# Antibody Fv replacements against a Bacillus NUDIX hydrolase

Target, a NUDIX hydrolase from Bacillus: MAMLYKKKVYAYITREKEGVMQLLVFTHRDVPKERIQIPGGIVRPEESLEAAILRKVMEETGLRHLYIERFIDDYIIYVKERQEYEKHHFFHMSLLTKVRDTWEHIVTKENQSATFCYEWVDIERGPALTGKQGEFIYRLLEGMYVK

Starting Fv, with its heavy chain (HC) and light chain (LC) each numbered sequentially: VH: QVQLVQSGAEVKKPGSSVKVSCKASGYSINEHPMHWVRQAPGQGLEWIGYIFSALGSAEYNQKFKDKATITADESTNTAYMELSSLRSEDTAVYYCARFESKKMYWGQGTLVTVSS VL: DIQMTQSPSTLSASVGDRVTITCSASSSEDAVHWYQQKPGKAPKLLIYTTDKLASGVPARFSGSGSGTEFTLTISSLQPDDFATYYCHQLGDKTSTFGQGTKVEVK

Structure prediction before any mutation:
């Protein structure tokens, strides 16, 4: 039986610098001791997953020129506070430009704004992302070492 | 497969306007920015601007800010570029393009000729 | 606004020659793309993000550079390589092409 889910998308945005695969992560400037996160968010009604991840990434990072390498995997969670299921979809993405090592991007919604502070982390060192955002990072390494 | 098909050639008089279309297939135009580039006869490529319809945002080369208007219609999967107050120096081939890392997708080009 | 200046504007060469085209940016750039264009056709991507070869492009083409200086190299010019070449800066807000370099038969 198919269940109704709130759909979310997340991006593993990677680069290779001096032979090291790195993952783009962020924290909020004004939230102390926050675990690092990856860009993503809610899929709109009637929006494809691919359209959603490109929109969310461009909105949250300020980047405009990137592409989807592939779909990685998904999982379902139950959110007790909202009494609903969520399906989280993960994509691997790459950039058309070489990107700065760090930057800040202001995301404004309604009357509030937040500053996202971006940096790159070494994937092989096992970065500890917030919640279950790191669930499929290992899938990025499988293709790299097999080759 | 991604394909960009543009409207046909146009002959226009100075002072008029023209609207060039670019119909995308193989993806939804709200998935990626759509760029416009022109090339006057015997000259180089000149970037005009882009639209990213999913965010309702467009960016323009300053040279074209008062000349070109870029829009999109998601229901027909078609992007448009309108040029106003045409002059003879606006005679060019106009391309739509999707810039992607491993491939860049270009429309076939639309010749706009402005002559009296 | 970023300006991209290619050198030379025109280059005469023979089959087998090593051809080098440079592109200078008016400010530091993260990466540059390179295109080949033949008369009456849309540009064809050769190199993306400075040094990565596009699909189906022969290995004799290579790119390099950083900061304000970028280079396209053809290691051994072939008859199919007589064309015009453009560098291209693609940023988050704006985009700029170089003025082009025509490679013609000597």
């Amino acid at each position: 039986m198919a269940m109704l889910y709130k759909k979310k998308v997340y991006a593993y945005i990677t680069r290779e610098k001096e032979g090291v695969m790195q993952l783009l992560v962020f924290t909020h400037r004004d939230v102390p001791k926050e675990r690092i996160q990856i860009p993503g968010g809610i899929v709109r009604p009637e929006e494809s997953l691919e359209a959603a991840i490109l929109r969310k990434v461009m909105e949250e990072t300020g980047l405009r020129h990137l592409y989807i390498e592939r779909f990685i995997d998904d999982y379902i969670i139950y959110v007790k506070e909202r009494q609903e299921y969520e399906k989280h979809h993960f994509f691997h993405m790459s950039l058309l430009t070489k990107v700065r090592d760090t930057w800040e991007h202001i995301v404004t919604k309604e009357n509030q704004s937040a500053t996202f502070c971006y940096e790159w982390v070494d994937i092989e060192r096992g970065p500890a992302l917030t919640g279950k955002q790191g669930e499929f990072i290992y899938r990025l390494l499988e293709g790299m070492y097999v080759k | 497969q991604v394909q960009l098909v543009q409207s046909g050639a146009e002959v226009k008089k100075p002072g008029s306007s023209v609207k060039v279309s670019c119909k995308a297939s193989g993806y939804s135009i709200n998935e990626h920015p759509m760029h416009w580039v022109r090339q006057a006869p015997g000259q180089g490529l000149e970037w005009i601007g882009y639209i990213f319809s999913a965010l309702g945002s467009a960016e323009y080369n300053q040279k074209f800010k008062d000349k070109a208007t870029i829009t999109a219609d998601e229901s027909t999967n078609t992007a448009y570029m309108e040029l106003s107050s045409l002059r003879s120096e606006d005679t060019a081939v106009y391309y739509c393009a999707r810039f992607e890392s491993k491939k860049m997708y270009w429309g076939q080009g639309t010749l706009v000729t402005v002559s009296s | 606004d970023i300006q991209m200046t290619q050198s030379p504007s025109t280059l005469s060469a023979s089959v087998g020659d090593r051809v080098t085209i440079t592109c200078s940016a008016s400010s530091s750039e993260d990466a540059v793309h390179w295109y080949q264009q033949k008369p009456g056709k849309a540009p064809k991507l050769l190199i993306y993000t400075t040094d990565k070869l596009a699909s189906g492009v022969p290995a004799r083409f290579s790119g390099s550079g950083s900061g304000t200086e970028f280079t396209l190299t053809i290691s051994s010019l072939q008859p199919d390589d007589f064309a015009t070449y453009y560098c291209h800066q693609l940023g988050d807000k704006t985009s700029t092409f170089g003025q082009g370099t025509k490679v013609e038969v000597k």

All structures and binding effects here were computed rather than measured, and they may be mistaken.

## The light-chain loops and CDR-H2

With the starting design as the baseline, LC D30Q + L90H lowered predicted affinity for the target. The replacements removed a negative charge from CDR-L1 and put a polar ring in CDR-L3. Neither design had a reliable placement on the target, so contacts could not explain the drop.

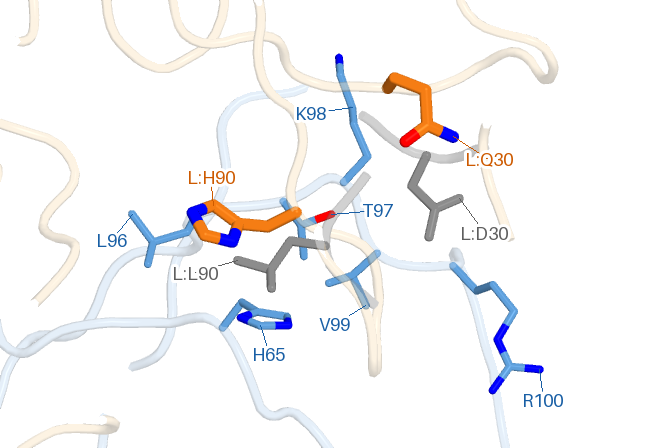
LC D30Q + L90H near target His65 and Leu96 to Arg100, with old side chains in gray, new ones in orange and target residues in blue. These views use one predicted model apiece and draw its polar contacts as dashes; some don't hold up in repeat predictions, and the text doesn't count them.

By the model's reckoning, the LC L90V + D92N candidate was a weaker binder than the starting design. It shortened one CDR-L3 side chain and neutralized another. Its placement was also uncertain, and neither replacement could be singled out.

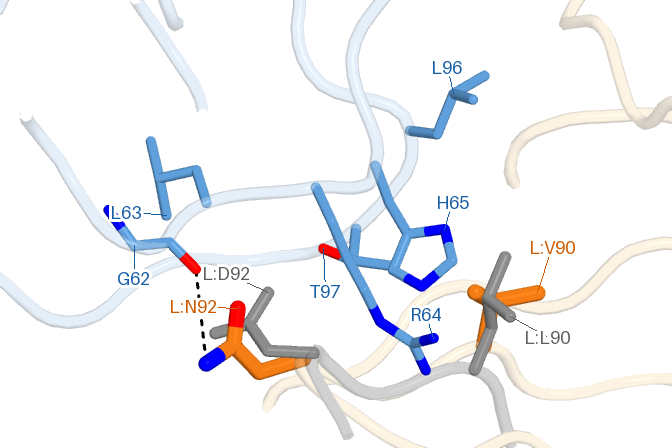
LC L90V + D92N near target Gly62 to His65, Leu96 and Thr97.

Swapping in HC L55G + LC A31Y gave a much stronger predicted binder, which became the best design so far. The Fv now had a credible position on the target. LC Tyr31, in CDR-L1, lay against target Leu95 and Thr97, while HC Gly55, in CDR-H2, made no consistent contact. The ring may have covered surface that alanine could not reach, and glycine may have relieved crowding, but this candidate could not separate the two effects.

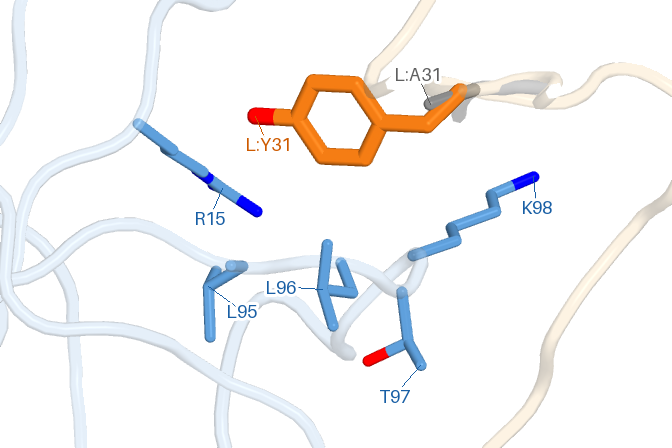
LC A31Y beside target Arg15 and Leu95 to Lys98, with the old binder laid onto the new pose.

The LC H33W replacement severely compromised predicted affinity. In CDR-L1, His33 had rested against target Leu96 and hydrogen-bonded to its backbone. With tryptophan, the Fv lost its defined placement. The larger ring probably could neither fit the space nor reproduce the bond.

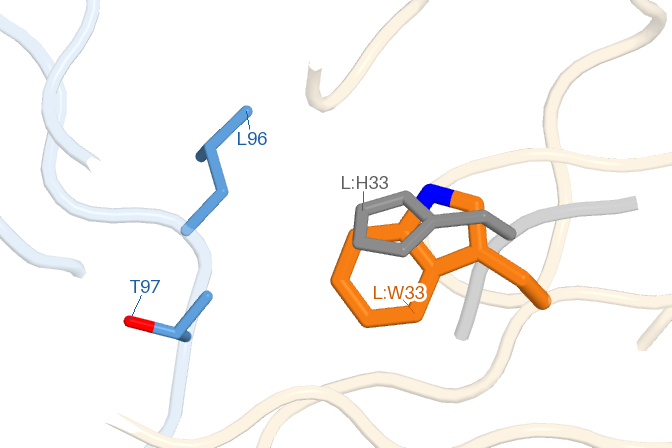
LC H33W beside target Leu96 and Thr97.

## CDR-H3, CDR-H1 and CDR-L2

When HC E100F was assessed, the binder was predicted to perform about like the best design so far, and the replacement was not kept. Glu100, in CDR-H3, had only grazed target Leu96. Phenylalanine found no steady partner, and LC Leu90 lost its contact with Leu96. A hydrophobic ring apparently offered little without a surface to bury it against.

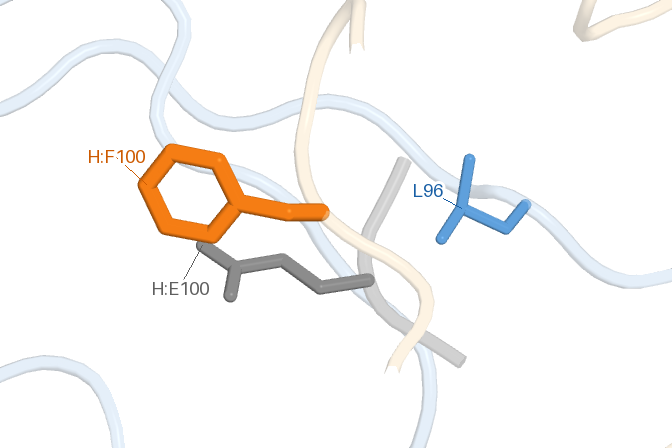
HC E100F near target Leu96.

In the HC K102H candidate, the binder's predicted hold on the target was essentially unchanged, so Lys102 stayed. This CDR-H3 lysine had been in marginal contact with target Glu69, and histidine made no lasting contact. The opposite charges seemed to contribute little, as is common for exposed pairs.

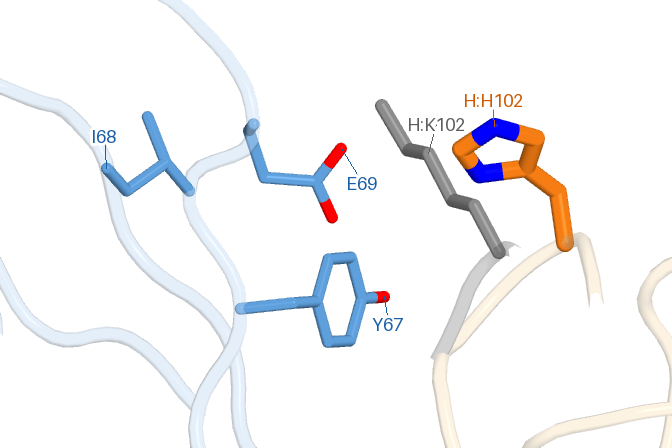
HC K102H near target Tyr67, Ile68 and Glu69.

Relative to the best design so far, HC P33S lowered predicted affinity. Pro33, in CDR-H1, had sat against target His65, and the serine candidate could not be placed reliably. Proline supplies a small nonpolar surface and restrains the backbone, and either property may have mattered.

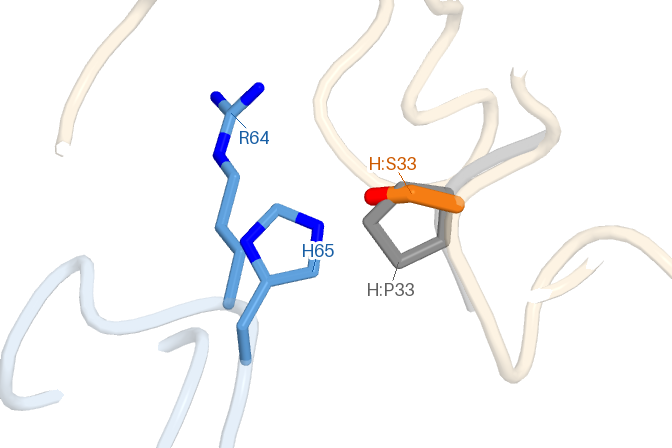
HC P33S near target Arg64 and His65, with the variant laid onto the earlier design's pose.

By the model's reckoning, HC F99L + LC K52Q made a far weaker binder than the best design so far. HC Phe99, in CDR-H3, had only brushed target Leu96, and LC Lys52, in CDR-L2, had only brushed target Tyr67, yet the candidate had no dependable placement. Such faint contacts did not explain so large a loss, and the responsible replacement remained unknown.

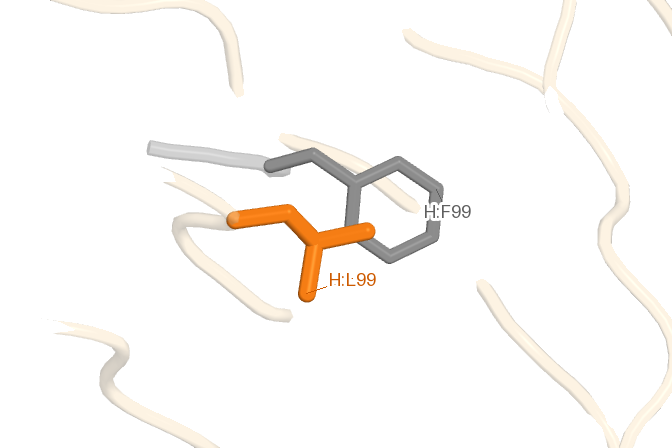
HC F99L, with no target residue close enough to be drawn.

## CDR-L3 and CDR-H2

With LC D92E swapped in, the binder came out stronger in the prediction and became the best design so far. Asp92, in CDR-L3, had hovered at the edge of target Leu63, Arg64, His65 and Thr97. Glutamate nestled against Leu63, His65 and Thr97, and hydrogen-bonded to the backbone of Arg64 and His65 and the side chains of His65 and Thr97. HC Ser57 also gained a hydrogen bond to target Arg64. Since the charge was unchanged, the likely benefit was reach: an extra methylene let the carboxylate link two target loops.

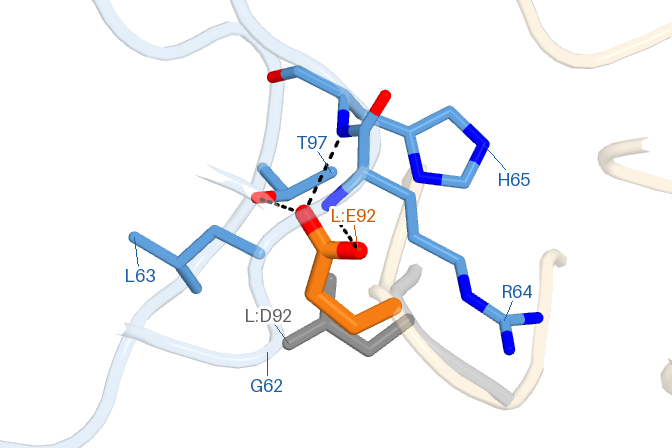
LC D92E among target Gly62 to His65 and Thr97.

The HC Y50H replacement largely spared predicted affinity and was not carried forward. Tyr50, in CDR-H2, had leaned on target Arg64 and His65. Histidine lost the His65 contact but kept Arg64 and hydrogen-bonded to it. The backbone of HC Ser57 also bonded to Arg64, and LC Tyr31 reached target Leu96, while HC Lys102 lost a salt bridge with target Glu69. Gains and losses appeared to cancel.

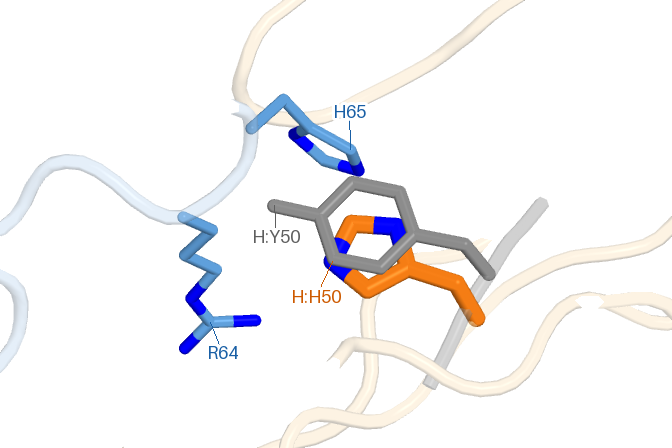
HC Y50H beside target Arg64 and His65.

On assessment, LC G91E was expected to perform like the best design so far, and glycine was retained. Gly91, in CDR-L3, had skimmed target His65 and Thr97, whereas glutamate lay against target Lys98. HC Tyr50 gained a hydrogen bond and HC Glu59 a salt bridge to target Arg64, and LC Asp30 paired with target Lys17. However, HC Ser101 left target Tyr67 and LC Glu92 no longer rested on target Thr97. The new polar contacts may merely have offset the lost packing.

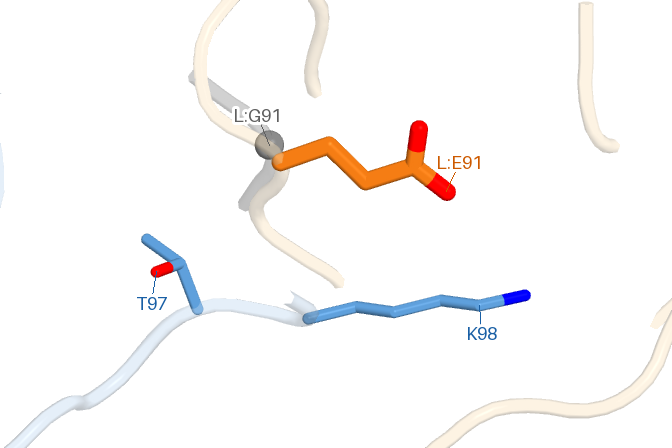
LC G91E near target Thr97 and Lys98.

In the HC G55L candidate, which restored the original leucine, the predicted hold on the target was weaker. Gly55 had made only glancing contact with target Met58 and Arg64. Leucine pressed against target Met58 and Glu59, but HC Pro33 lost its contact with target His65, and LC Glu92 lost both packing and a hydrogen bond there. The added bulk seemed to shift the Fv off His65, suggesting that glycine had contributed to the earlier paired gain.

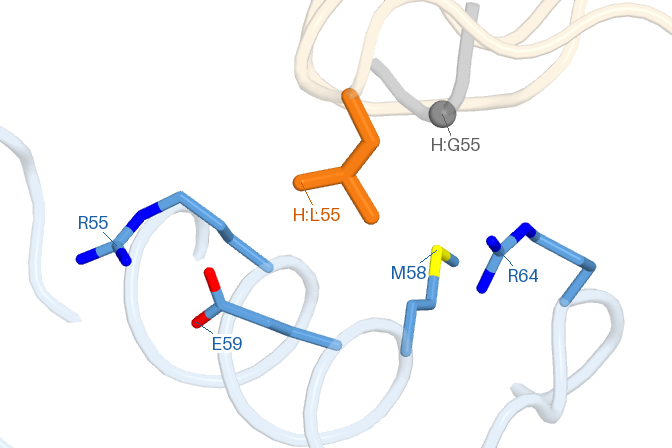
HC G55L near target Arg55, Met58, Glu59 and Arg64.

Against the best design so far, HC Y50F reduced predicted affinity. Without tyrosine's hydroxyl, the ring kept target His65 but lost Arg64. HC Ser57 lost its bond to Arg64, and LC Glu92 lost both its bond to the Arg64 backbone and its contact with target Leu63. Because histidine had been tolerated here, a ring with a polar group probably helped hold the arginine in place.

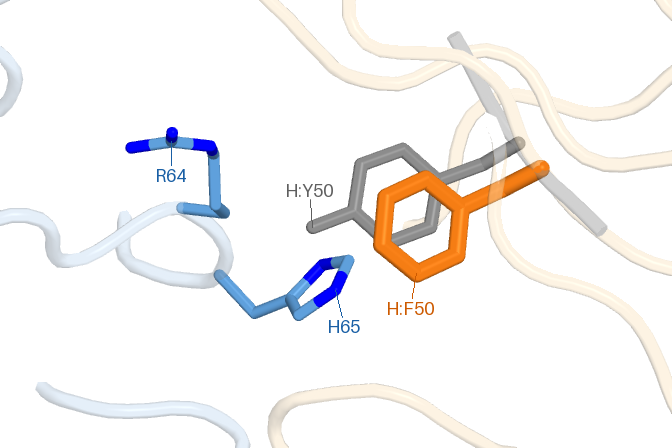
HC Y50F beside target Arg64 and His65.

## CDR-H3

By the model's reckoning, HC S101P was a stronger binder than the best design so far, and it was kept. Ser101 had contacted target Tyr67, and proline touched both Tyr67 and Leu96. HC His32 also settled against Tyr67, and the backbone of HC Phe99 hydrogen-bonded to it. LC Tyr31 traded target Thr97 for Leu96, and LC Leu90 left target His65. Proline plausibly added nonpolar surface while stiffening CDR-H3 in a suitable shape.

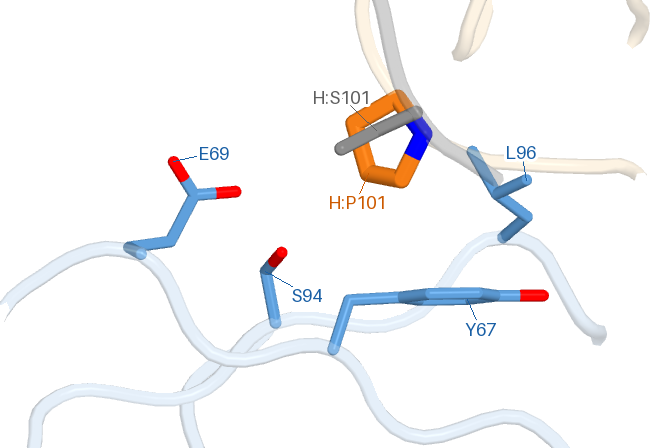
HC S101P near target Tyr67, Glu69, Ser94 and Leu96.

## What the target wants from a binder

The best design overall carried HC L55G + S101P and LC A31Y + D92E. It had a well-defined modelled interface and was predicted to bind far better than the start.

Final sequence: VH: QVQLVQSGAEVKKPGSSVKVSCKASGYSINEHPMHWVRQAPGQGLEWIGYIFSAGGSAEYNQKFKDKATITADESTNTAYMELSSLRSEDTAVYYCARFEPKKMYWGQGTLVTVSS VL: DIQMTQSPSTLSASVGDRVTITCSASSSEDYVHWYQQKPGKAPKLLIYTTDKLASGVPARFSGSGSGTEFTLTISSLQPDDFATYYCHQLGEKTSTFGQGTKVEVK

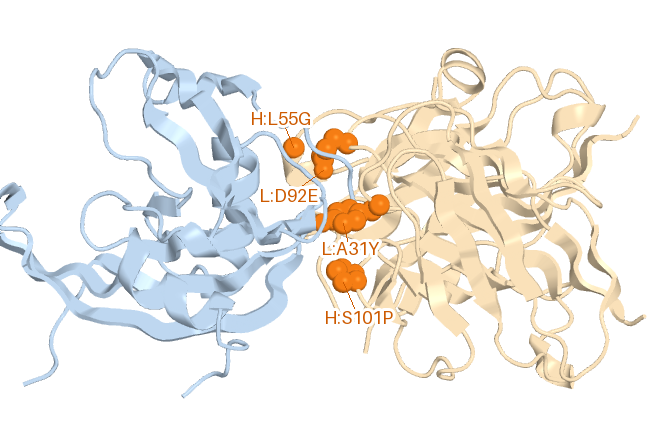
The whole final complex, with the target in pale blue, the binder in pale orange and side chains that differ from the start as orange spheres.

The predictions favored gripping two stretches of the target, Leu63 to Tyr67 and Leu95 to Lys98, with LC Glu92 long enough to hydrogen-bond to both. Around target Arg64 and His65, they favored proline at HC 33, a polar ring at HC 50 and glycine at HC 55. HC His35 also bonded to His65, and HC Glu59 paired with Arg64, though neither was varied.

Around target Tyr67 and Leu96, the predictions favored close-fitting rings: proline at HC 101 and histidine at LC 33. LC Tyr31 and Leu90 also covered Leu96, while LC Asp30 and Lys52 formed salt bridges with target Lys17 and Glu16. These residues and HC Phe99 were only changed in pairs, so their individual worth remained uncertain.

The predictions disfavored tryptophan at LC 33, leucine at HC 55, serine at HC 33 and phenylalanine at HC 50. The replacements tried at HC 100, HC 102 and LC 91 offered no net gain. New contacts tended to pay off when they left the hold on target Arg64, His65 and Tyr67 largely intact.